Reading a nanobody interface with HypA, edit by edit

A binder at this site had to cover hydrophobic side chains on a helix and neighbouring strands while accommodating a loop that carries both positive and negative charges. The target was the hydrogenase maturation factor HypA from Bacillota, and the binder was a 123-residue nanobody. All structures and binding outcomes here were computed, not measured.

Target sequence: MHELSLTEKILRLVLEQAGNHKAAKITRIKLVIGDLSGIIPACVEQYFGLIAAGTIAAGAKLEFQRSKAELYCPVCEESFEKRPADFNCPRCGSLAQLTESGRECFVESIEVD

Starting nanobody: EVQLVESGGGLVQPGGSLRLSCAASGFSFKYYTMSWVRQAPGKGLEWVATISLDGSSGDYVDSVKGRFTISRDNAKKSLYLQMNSLRAEDTAVYYCAAKLINMILEDKPTEYRGQGTLVTVSS

Here is the predicted structure of the unmutated complex.
Amino acid sequence: MHELSLTEKILRLVLEQAGNHKAAKITRIKLVIGDLSGIIPACVEQYFGLIAAGTIAAGAKLEFQRSKAELYCPVCEESFEKRPADFNCPRCGSLAQLTESGRECFVESIEVD
Amino acid sequence: EVQLVESGGGLVQPGGSLRLSCAASGFSFKYYTMSWVRQAPGKGLEWVATISLDGSSGDYVDSVKGRFTISRDNAKKSLYLQMNSLRAEDTAVYYCAAKLINMILEDKPTEYRGQGTLVTVSS
């Protein structure tokens, strides 16, 4: 399950960061999930609740922020936010190209006690 | 596709100032830690400065502290380096670099670097 292995990675990263700061408890985890990642935040939240039990991350609030996918129009030489199932430039109608925006998936920050 | 384009380099006398710019496109600039690195003639790469995601704090190599100021404008997708009190030892090609830290998905590139801009400090 892709979300389970990703959620295990999240737990490992936040426990390591908390340990480096000698924190006793993690209260909040801010995650950025890219539009193009295929990751479902609700699945991540459910798995995290199960695997974090018994760790200092138990009960931590997960906050999800979206990293927006963008397209680049080579005719207009501009980028714009991608809408679902739409690859056309809203200015000129030409086919636009995916950029690397929206592919990110990372732990932005944690809050500790 | 992904581009980091540095500008603002040139020839300047010791004690002078330059402002370097780096224009970014093709990725989510605001999520990347941004740095300046430089390479003096015949030398390896040296880290110069790094700025936080929101631009609120910067770290510098000791040799430039008090003389250089790193800044960023996330709305304009731009990184800057104000270089004051320049010395001959600051002569180098200066590169803009972007790195995404704490990446969860391991199969994607997390670092980008530009082509550089030459700064020459000479009498």
């Amino acid at each position: 399950m892709h979300e389970l292995s990703l959620t295990e990675k999240i737990l490992r990263l936040v426990l390591e960061q908390a340990g480096n700061h000698k924190a006793a408890k993690i209260t909040r985890i801010k995650l950025v999930i890219g539009d193009l990642s295929g990751i479902i935040p609700a699945c991540v939240e459910q798995y995290f609740g199960l695997i974090a039990a018994g760790t200092i991350a138990a009960g931590a609030k997960l906050e999800f922020q979206r990293s927006k996918a963008e397209l680049y129009c080579p005719v207009c030489e501009e980028s714009f936010e991608k809408r679902p199932a739409d690859f056309n430039c809203p200015r000129c109608g030409s086919l636009a190209q995916l950029t690397e925006s929206g592919r990110e998936c990372f732990v932005e920050s944690i809050e500790v006690d | 596709e992904v581009q980091l384009v540095e500008s603002g380099g040139g020839l300047v006398q010791p004690g002078g100032s330059l402002r370097l710019s780096c224009a970014a496109s093709g990725f989510s600039f605001k999520y990347y830690t941004m740095s300046w690195v430089r390479q003096a003639p015949g030398k390896g790469l040296e880290w110069v400065a790094t700025i936080s995601l929101d631009g609120s704090s910067g770290d510098y190599v000791d040799s430039v502290k008090g003389r250089f100021t790193i800044s960023r404008d996330n709305a304009k997708k731009s990184l800057y380096l104000q270089m004051n009190s320049l010395r001959a030892e600051d002569t180098a090609v200066y590169y803009c670099a972007a790195k995404l830290i704490n990446m969860i998905l391991e199969d994607k590139p997390t670092e980008y670097r530009g082509q550089g801009t030459l700064v020459t400090v000479s009498s």

Residues are numbered sequentially along each chain, not by an antibody scheme. Each mutant was made from and compared with the template, the best design up to that point, which changed only where stated.

1. Y31F+N102F+M103P altered the binding loops CDR1 and CDR3. Tyr31 had rested on HypA's Val32, Ser67 and Phe106, Asn102 had hydrogen-bonded to its Gln17 and Val107, and Met103 had only grazed it. The edits were predicted to render the binder neither more nor less potent. Phe31 added target Gln65, while Phe102 kept the backbone bond to Val107 and traded side-chain hydrogen bonds for packing. Gains and losses may have cancelled.

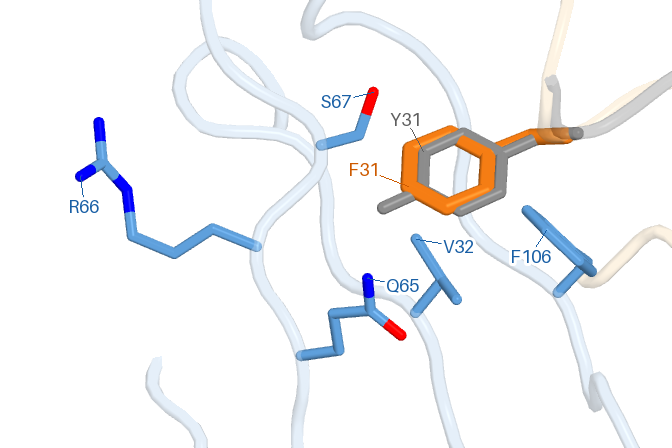
Y31F beside target Val32, Gln65, Ser67 and Phe106, with the old side chain gray, the new one orange and target residues blue. Throughout, dashed lines are the polar contacts of just the one model drawn; the discussion ignores those that don't recur across predictions.

2. K108Q replaced a CDR3 lysine lying close to target Arg103. Introducing it increased predicted affinity, and the mutant became the template. Gln108 lay against target Cys105 and hydrogen-bonded to its backbone. The neutral amide probably helped both by removing repulsion between positive charges and by supplying that bond.

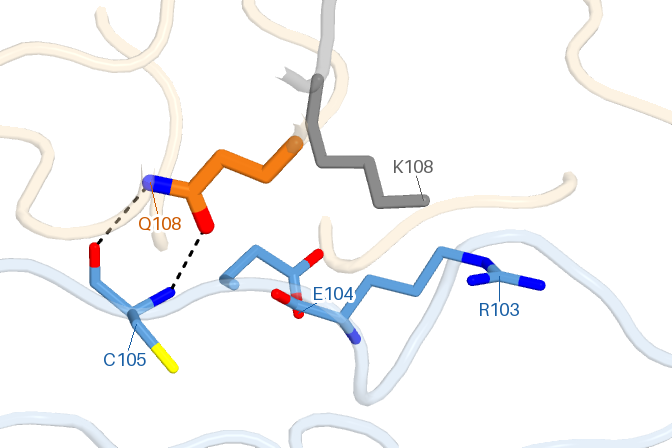
K108Q beside target Arg103, Glu104 and Cys105.

3. L105V shortened a CDR3 side chain that had touched target Leu6 and Cys105. The modelled interaction kept the strength of the template's. Val105 reached only Cys105, suggesting that the contact with Leu6 contributed little.

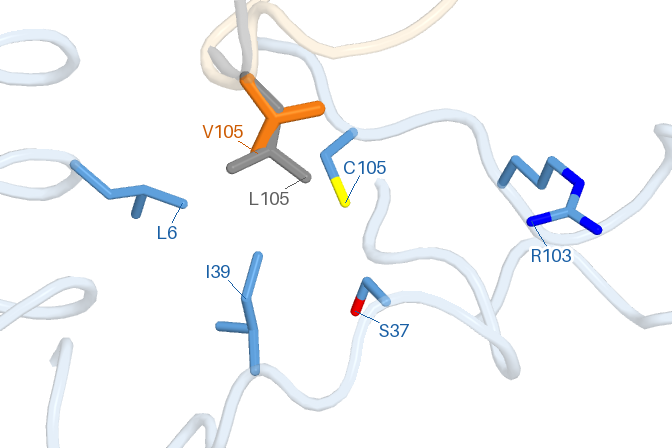
L105V beside target Leu6, Ile39 and Cys105.

4. F27N changed a CDR1 residue that had only brushed target Glu100, Ser101 and Glu104. It was predicted to be a large setback. The mutant could not be placed reliably on HypA. With so little direct contact at stake, the hydrophobic ring may have been supporting the shape of its own loop.

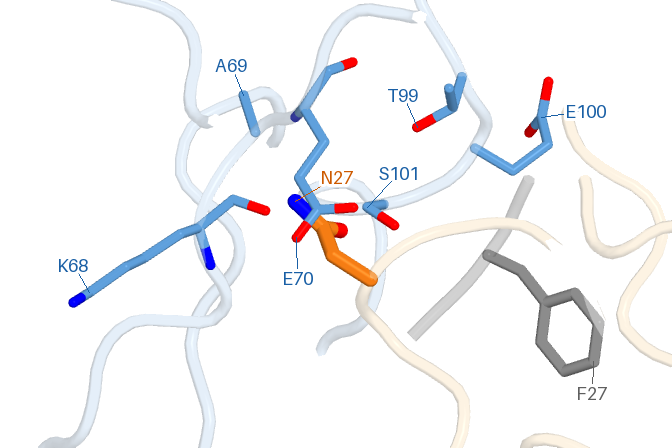
F27N laid onto the template's pose, near target Glu70, Glu100 and Ser101.

5. N102E put an acid where the binder's asparagine had hydrogen-bonded to target Gln17 and the Val107 backbone. It rendered the binder far less potent in the prediction. No dependable binding geometry emerged. A longer, charged side chain was plausibly costly to bury here, and glutamate cannot donate hydrogen bonds as an amide does.

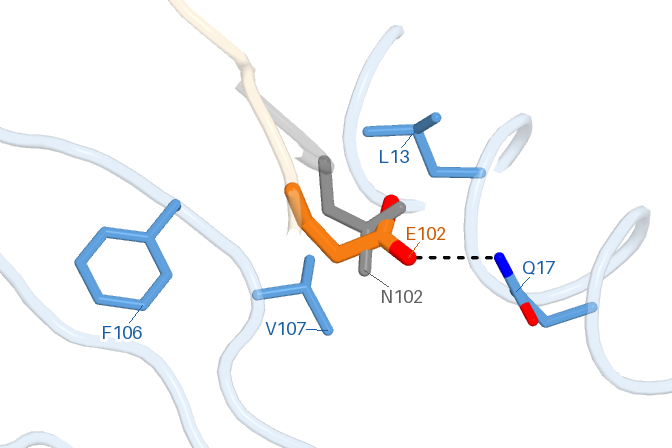
N102E beside target Leu13, Gln17 and Val107.

6. I104L moved the branch of a CDR3 side chain nestled among target Leu6, Ile10, Cys105 and Phe106. Introducing it left computed affinity about unchanged. Leu104 retained those contacts and the backbone bond to Cys105, and also reached target Lys9 and Val107. Either isomer apparently filled this hydrophobic patch adequately.

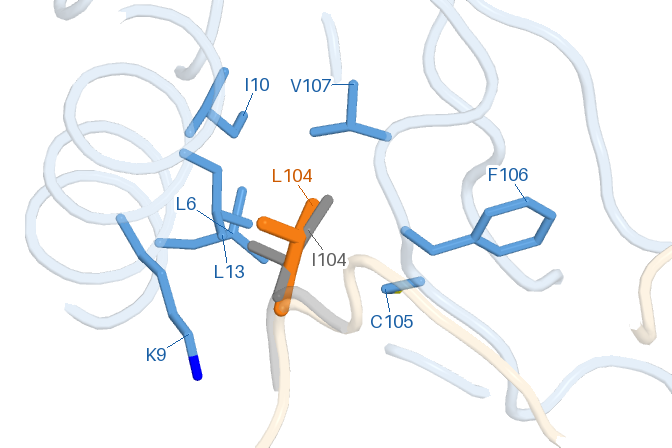
I104L among target Leu6, Lys9, Ile10, Cys105, Phe106 and Val107.

7. L53R changed a CDR2 leucine that had no consistent contact with HypA. The modelled interaction gained strength, and the edit was carried forward. Arg53 leaned on target Phe106 and hydrogen-bonded to the Glu108 backbone. Its long reach probably outweighed the contacts with target Glu104 that binder Ser28 and Tyr32 gave up.

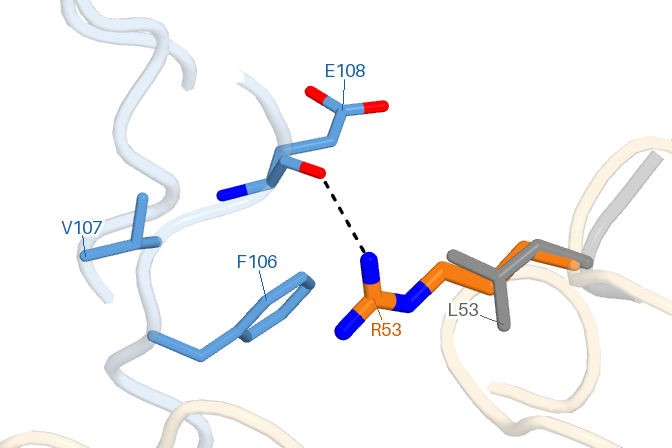
L53R beside target Phe106, Val107 and Glu108.

8. Y31Q replaced the tyrosine that had covered target Val32, Ser67 and Phe106 and hydrogen-bonded to the Arg66 backbone. The prediction was a large setback. Gln31 retained only Phe106, and binder Ser28 lost its side-chain bonds to target Ser101 and Glu104. Glutamine seemingly surrendered packing without making polar contacts of its own in return.

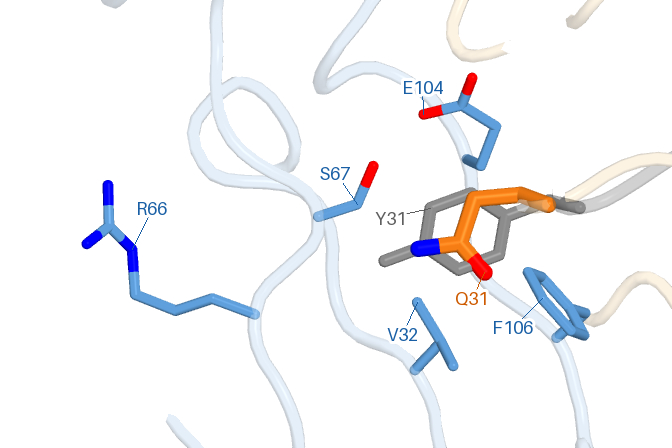
Y31Q beside target Val32, Arg66, Ser67 and Phe106.

9. F27N was made again, on the template carrying Arg53, where Phe27 had skimmed target Glu100 and Ser101. It was predicted to render the binder far less potent. Again no reliable placement was found, consistent with a disturbance of CDR1 that the added CDR2 contacts could not offset.

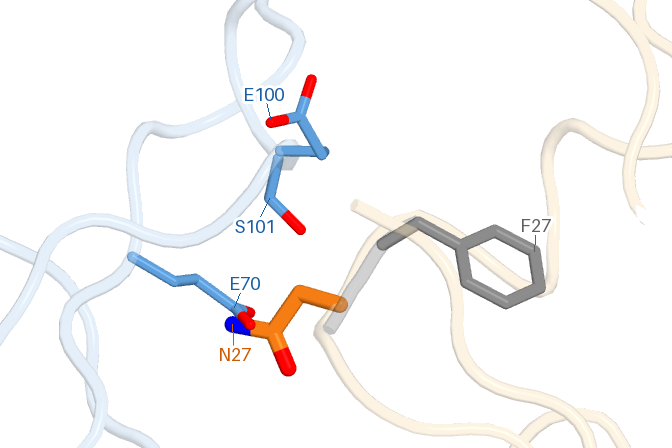
F27N laid onto the template's pose, with target Glu70, Glu100 and Ser101.

10. Y32K changed a CDR1 tyrosine in marginal contact with target Glu104. Introducing it sharply decreased predicted affinity. The bound geometry was too uncertain to reveal contacts. Although lysine could in principle pair with that glutamate, the ring may have mattered more as support within the nanobody.

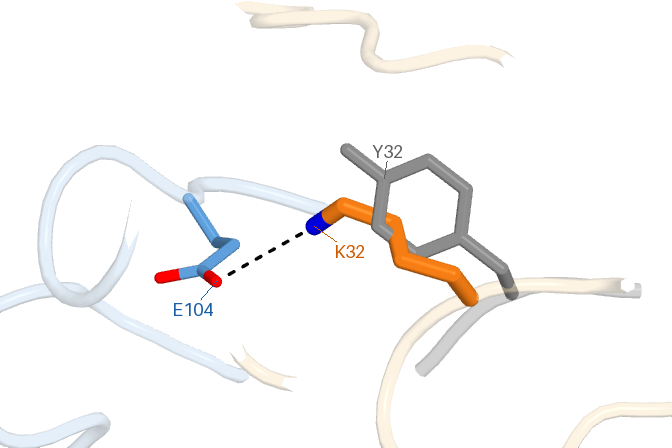
Y32K beside target Glu104.

11. M103P, now made alone, replaced a methionine that had lightly touched target Lys9, Leu13, Cys105 and Phe106. The computed interaction gained strength, making this mutant the template. Pro103 touched the same residues just as lightly, so its contacts did not explain the gain. Proline restricts backbone rotation and may have steadied CDR3, although no net benefit had appeared with the accompanying edits and earlier template of mutant 1.

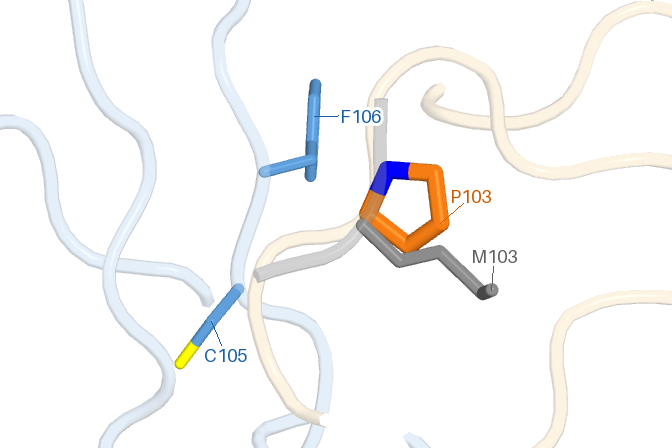
M103P beside target Cys105 and Phe106.

12. Y31W+P103H+I104T changed the tyrosine over target Val32 and Phe106, the lightly engaged proline, and the isoleucine against target Leu6, Lys9 and Ile10. The combination was predicted to be a large setback. Trp31 kept the ring's packing, but Thr104 lost the hydrophobic contacts and only hydrogen-bonded to the backbone of target Cys105. That loss was a plausible cause, though it could not be separated from the other edits.

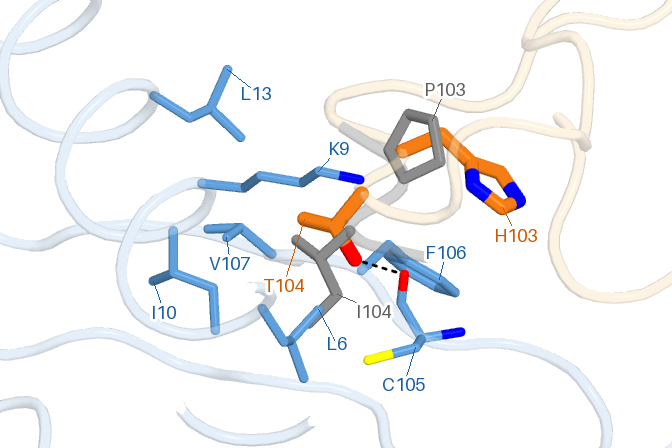
I104T and P103H near target Leu6, Ile10, Cys105 and Phe106.

13. F27I replaced the ring at the fringe of target Glu100, Ser101 and Glu104. It rendered the binder neither more nor less potent in the model. The backbones of binder Ile27 and Gly26 gained hydrogen bonds to target Ser101. Set beside F27N, this suggested that the position needed hydrophobic bulk but not necessarily a ring.

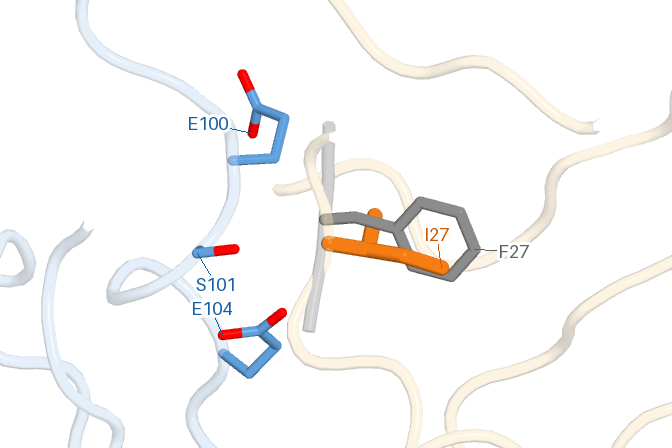
F27I beside target Glu100, Ser101 and Glu104.

14. N102Q+I104M+Q108Y changed CDR3 residues that had all hydrogen-bonded to HypA's backbone, the first at Val107 and the others at Cys105. Introducing them greatly decreased predicted affinity. Those bonds vanished, with Gln102 settling against target Phe106, Met104 against Glu104 and Cys105, and Tyr108 against Arg103. CDR3 appeared to have slipped from its pairing with the strand, though no single edit could be blamed.

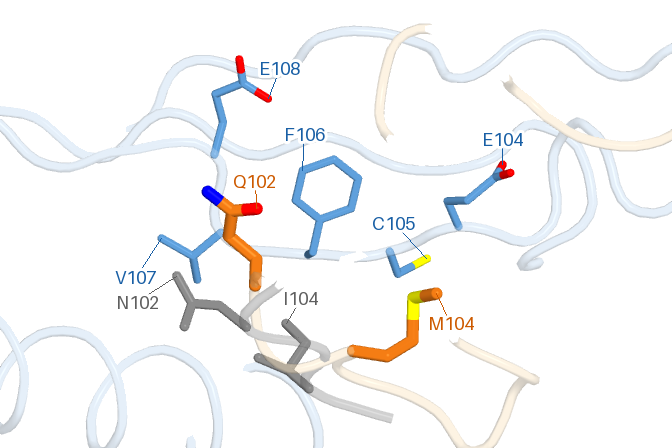
I104M and N102Q with the old binder laid onto the new pose, along target Glu104 to Glu108.

15. Y31N+I101E+P109R replaced the tyrosine on target Val32, Ser67 and Phe106, an isoleucine grazing target Phe106 and Val107, and a proline grazing target Glu100. The modelled interaction gained strength, and all three edits entered the template. Asn31 hydrogen-bonded to target Ser67 and Glu104 while still touching Phe106. Glu101 remained peripheral, and Arg109 made no lasting contact. The short amide may have found bonds that Gln31 had missed, but no mutant isolated its contribution.

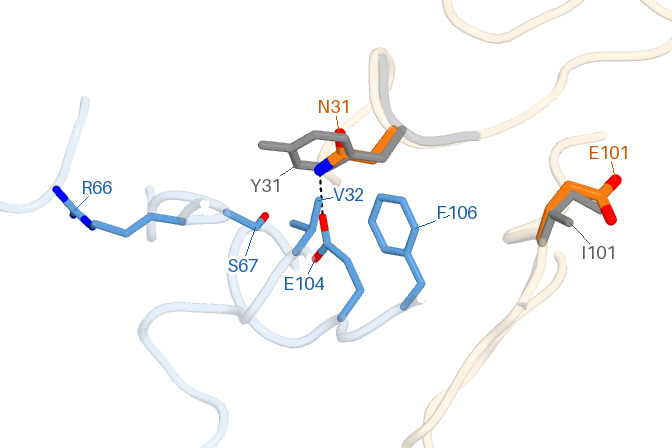
Y31N and I101E with target Val32, Ser67, Glu104 and Phe106.

16. F27N was made on this template, in which the Phe27 backbone had hydrogen-bonded to target Ser101. It was predicted to be a large setback. Asn27 instead contacted target Glu70, while binder Gly26, Ser28 and Asn31 lost bonds to target Glu100, Ser101 and Ser67, respectively. This rearrangement fitted the idea that a hydrophobic residue held CDR1 in position.

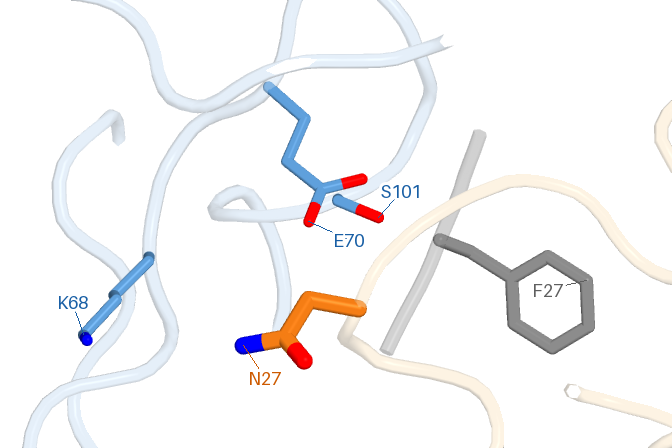
F27N with the old binder laid onto the new pose, near target Lys68, Glu70 and Ser101.

17. N102F, on its own, replaced the asparagine that had touched target Leu13 and hydrogen-bonded to Gln17 and Val107. It was predicted to leave the binder neither more nor less potent. Phe102 lay against Gln17 and Val107 and preserved the backbone pairing with Val107. As in mutant 1, packing seemed to compensate for the amide's lost bonds.

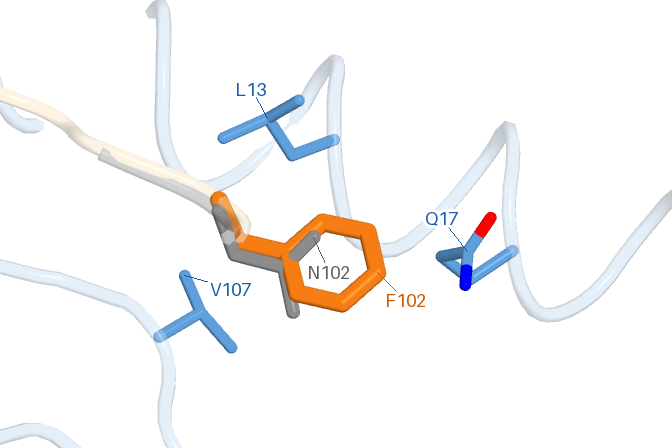
N102F beside target Leu13, Gln17 and Val107.

18. L100T changed a CDR3 leucine resting on target Glu104 and Phe106. Introducing it decreased computed affinity. Thr100 kept only Phe106, and binder Arg53 lost a salt bridge to target Glu108. The smaller, more polar side chain probably covered this surface less well.

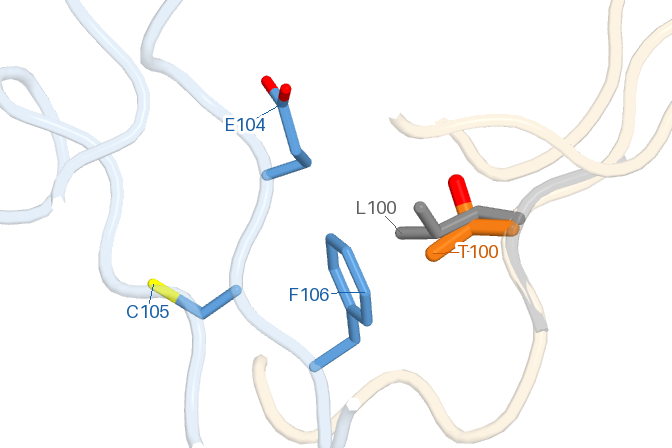
L100T beside target Glu104, Cys105 and Phe106.

The best design overall was mutant 15, which carried Y31N+L53R+I101E+M103P+K108Q+P109R. It was predicted to bind far better than the starting nanobody, through a confidently modelled interface.

Final nanobody: EVQLVESGGGLVQPGGSLRLSCAASGFSFKNYTMSWVRQAPGKGLEWVATISRDGSSGDYVDSVKGRFTISRDNAKKSLYLQMNSLRAEDTAVYYCAAKLENPILEDQRTEYRGQGTLVTVSS

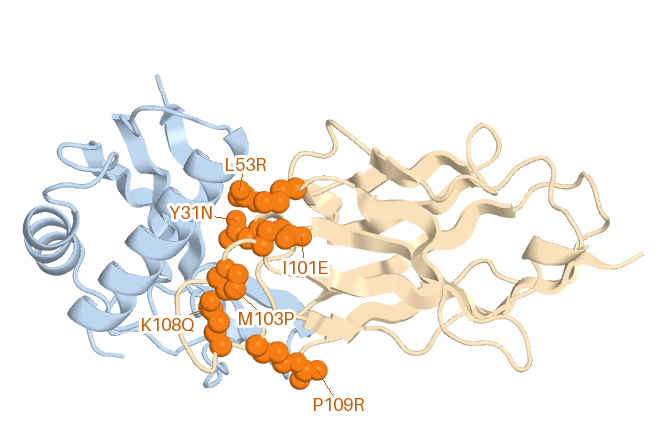
The final complex, with HypA pale blue, the nanobody pale orange and the side chains that differ from the start as orange spheres.

The predictions favored a CDR3 whose backbone at positions 102 and 104 paired with target Val107 and Cys105. On the binder, that went with asparagine or phenylalanine at 102, isoleucine or leucine at 104, leucine at 100, and leucine or valine at 105. Proline at 103, neutral glutamine at 108 and an arginine at 53 reaching toward target Glu108 each helped as a single edit.

In CDR1, the predictions favored hydrogen bonds from Gly26 and Ser28 to the target's charged loop, with phenylalanine or isoleucine at 27 and tyrosine at 32 as likely supports. Position 31 was served by aromatic packing or, alongside Glu101 and Arg109, by a hydrogen-bonding asparagine. Framework Val2 and Lys77 contacted target Glu100 and Glu70 but were never varied.

The binder residues that the predictions disfavored were Asn27, Gln31, Lys32, Thr100, Glu102 and a lysine at 108 beside target Arg103. They also argued against combinations that stripped the hydrophobic packing from position 104 or broke the backbone pairing between CDR3 and HypA.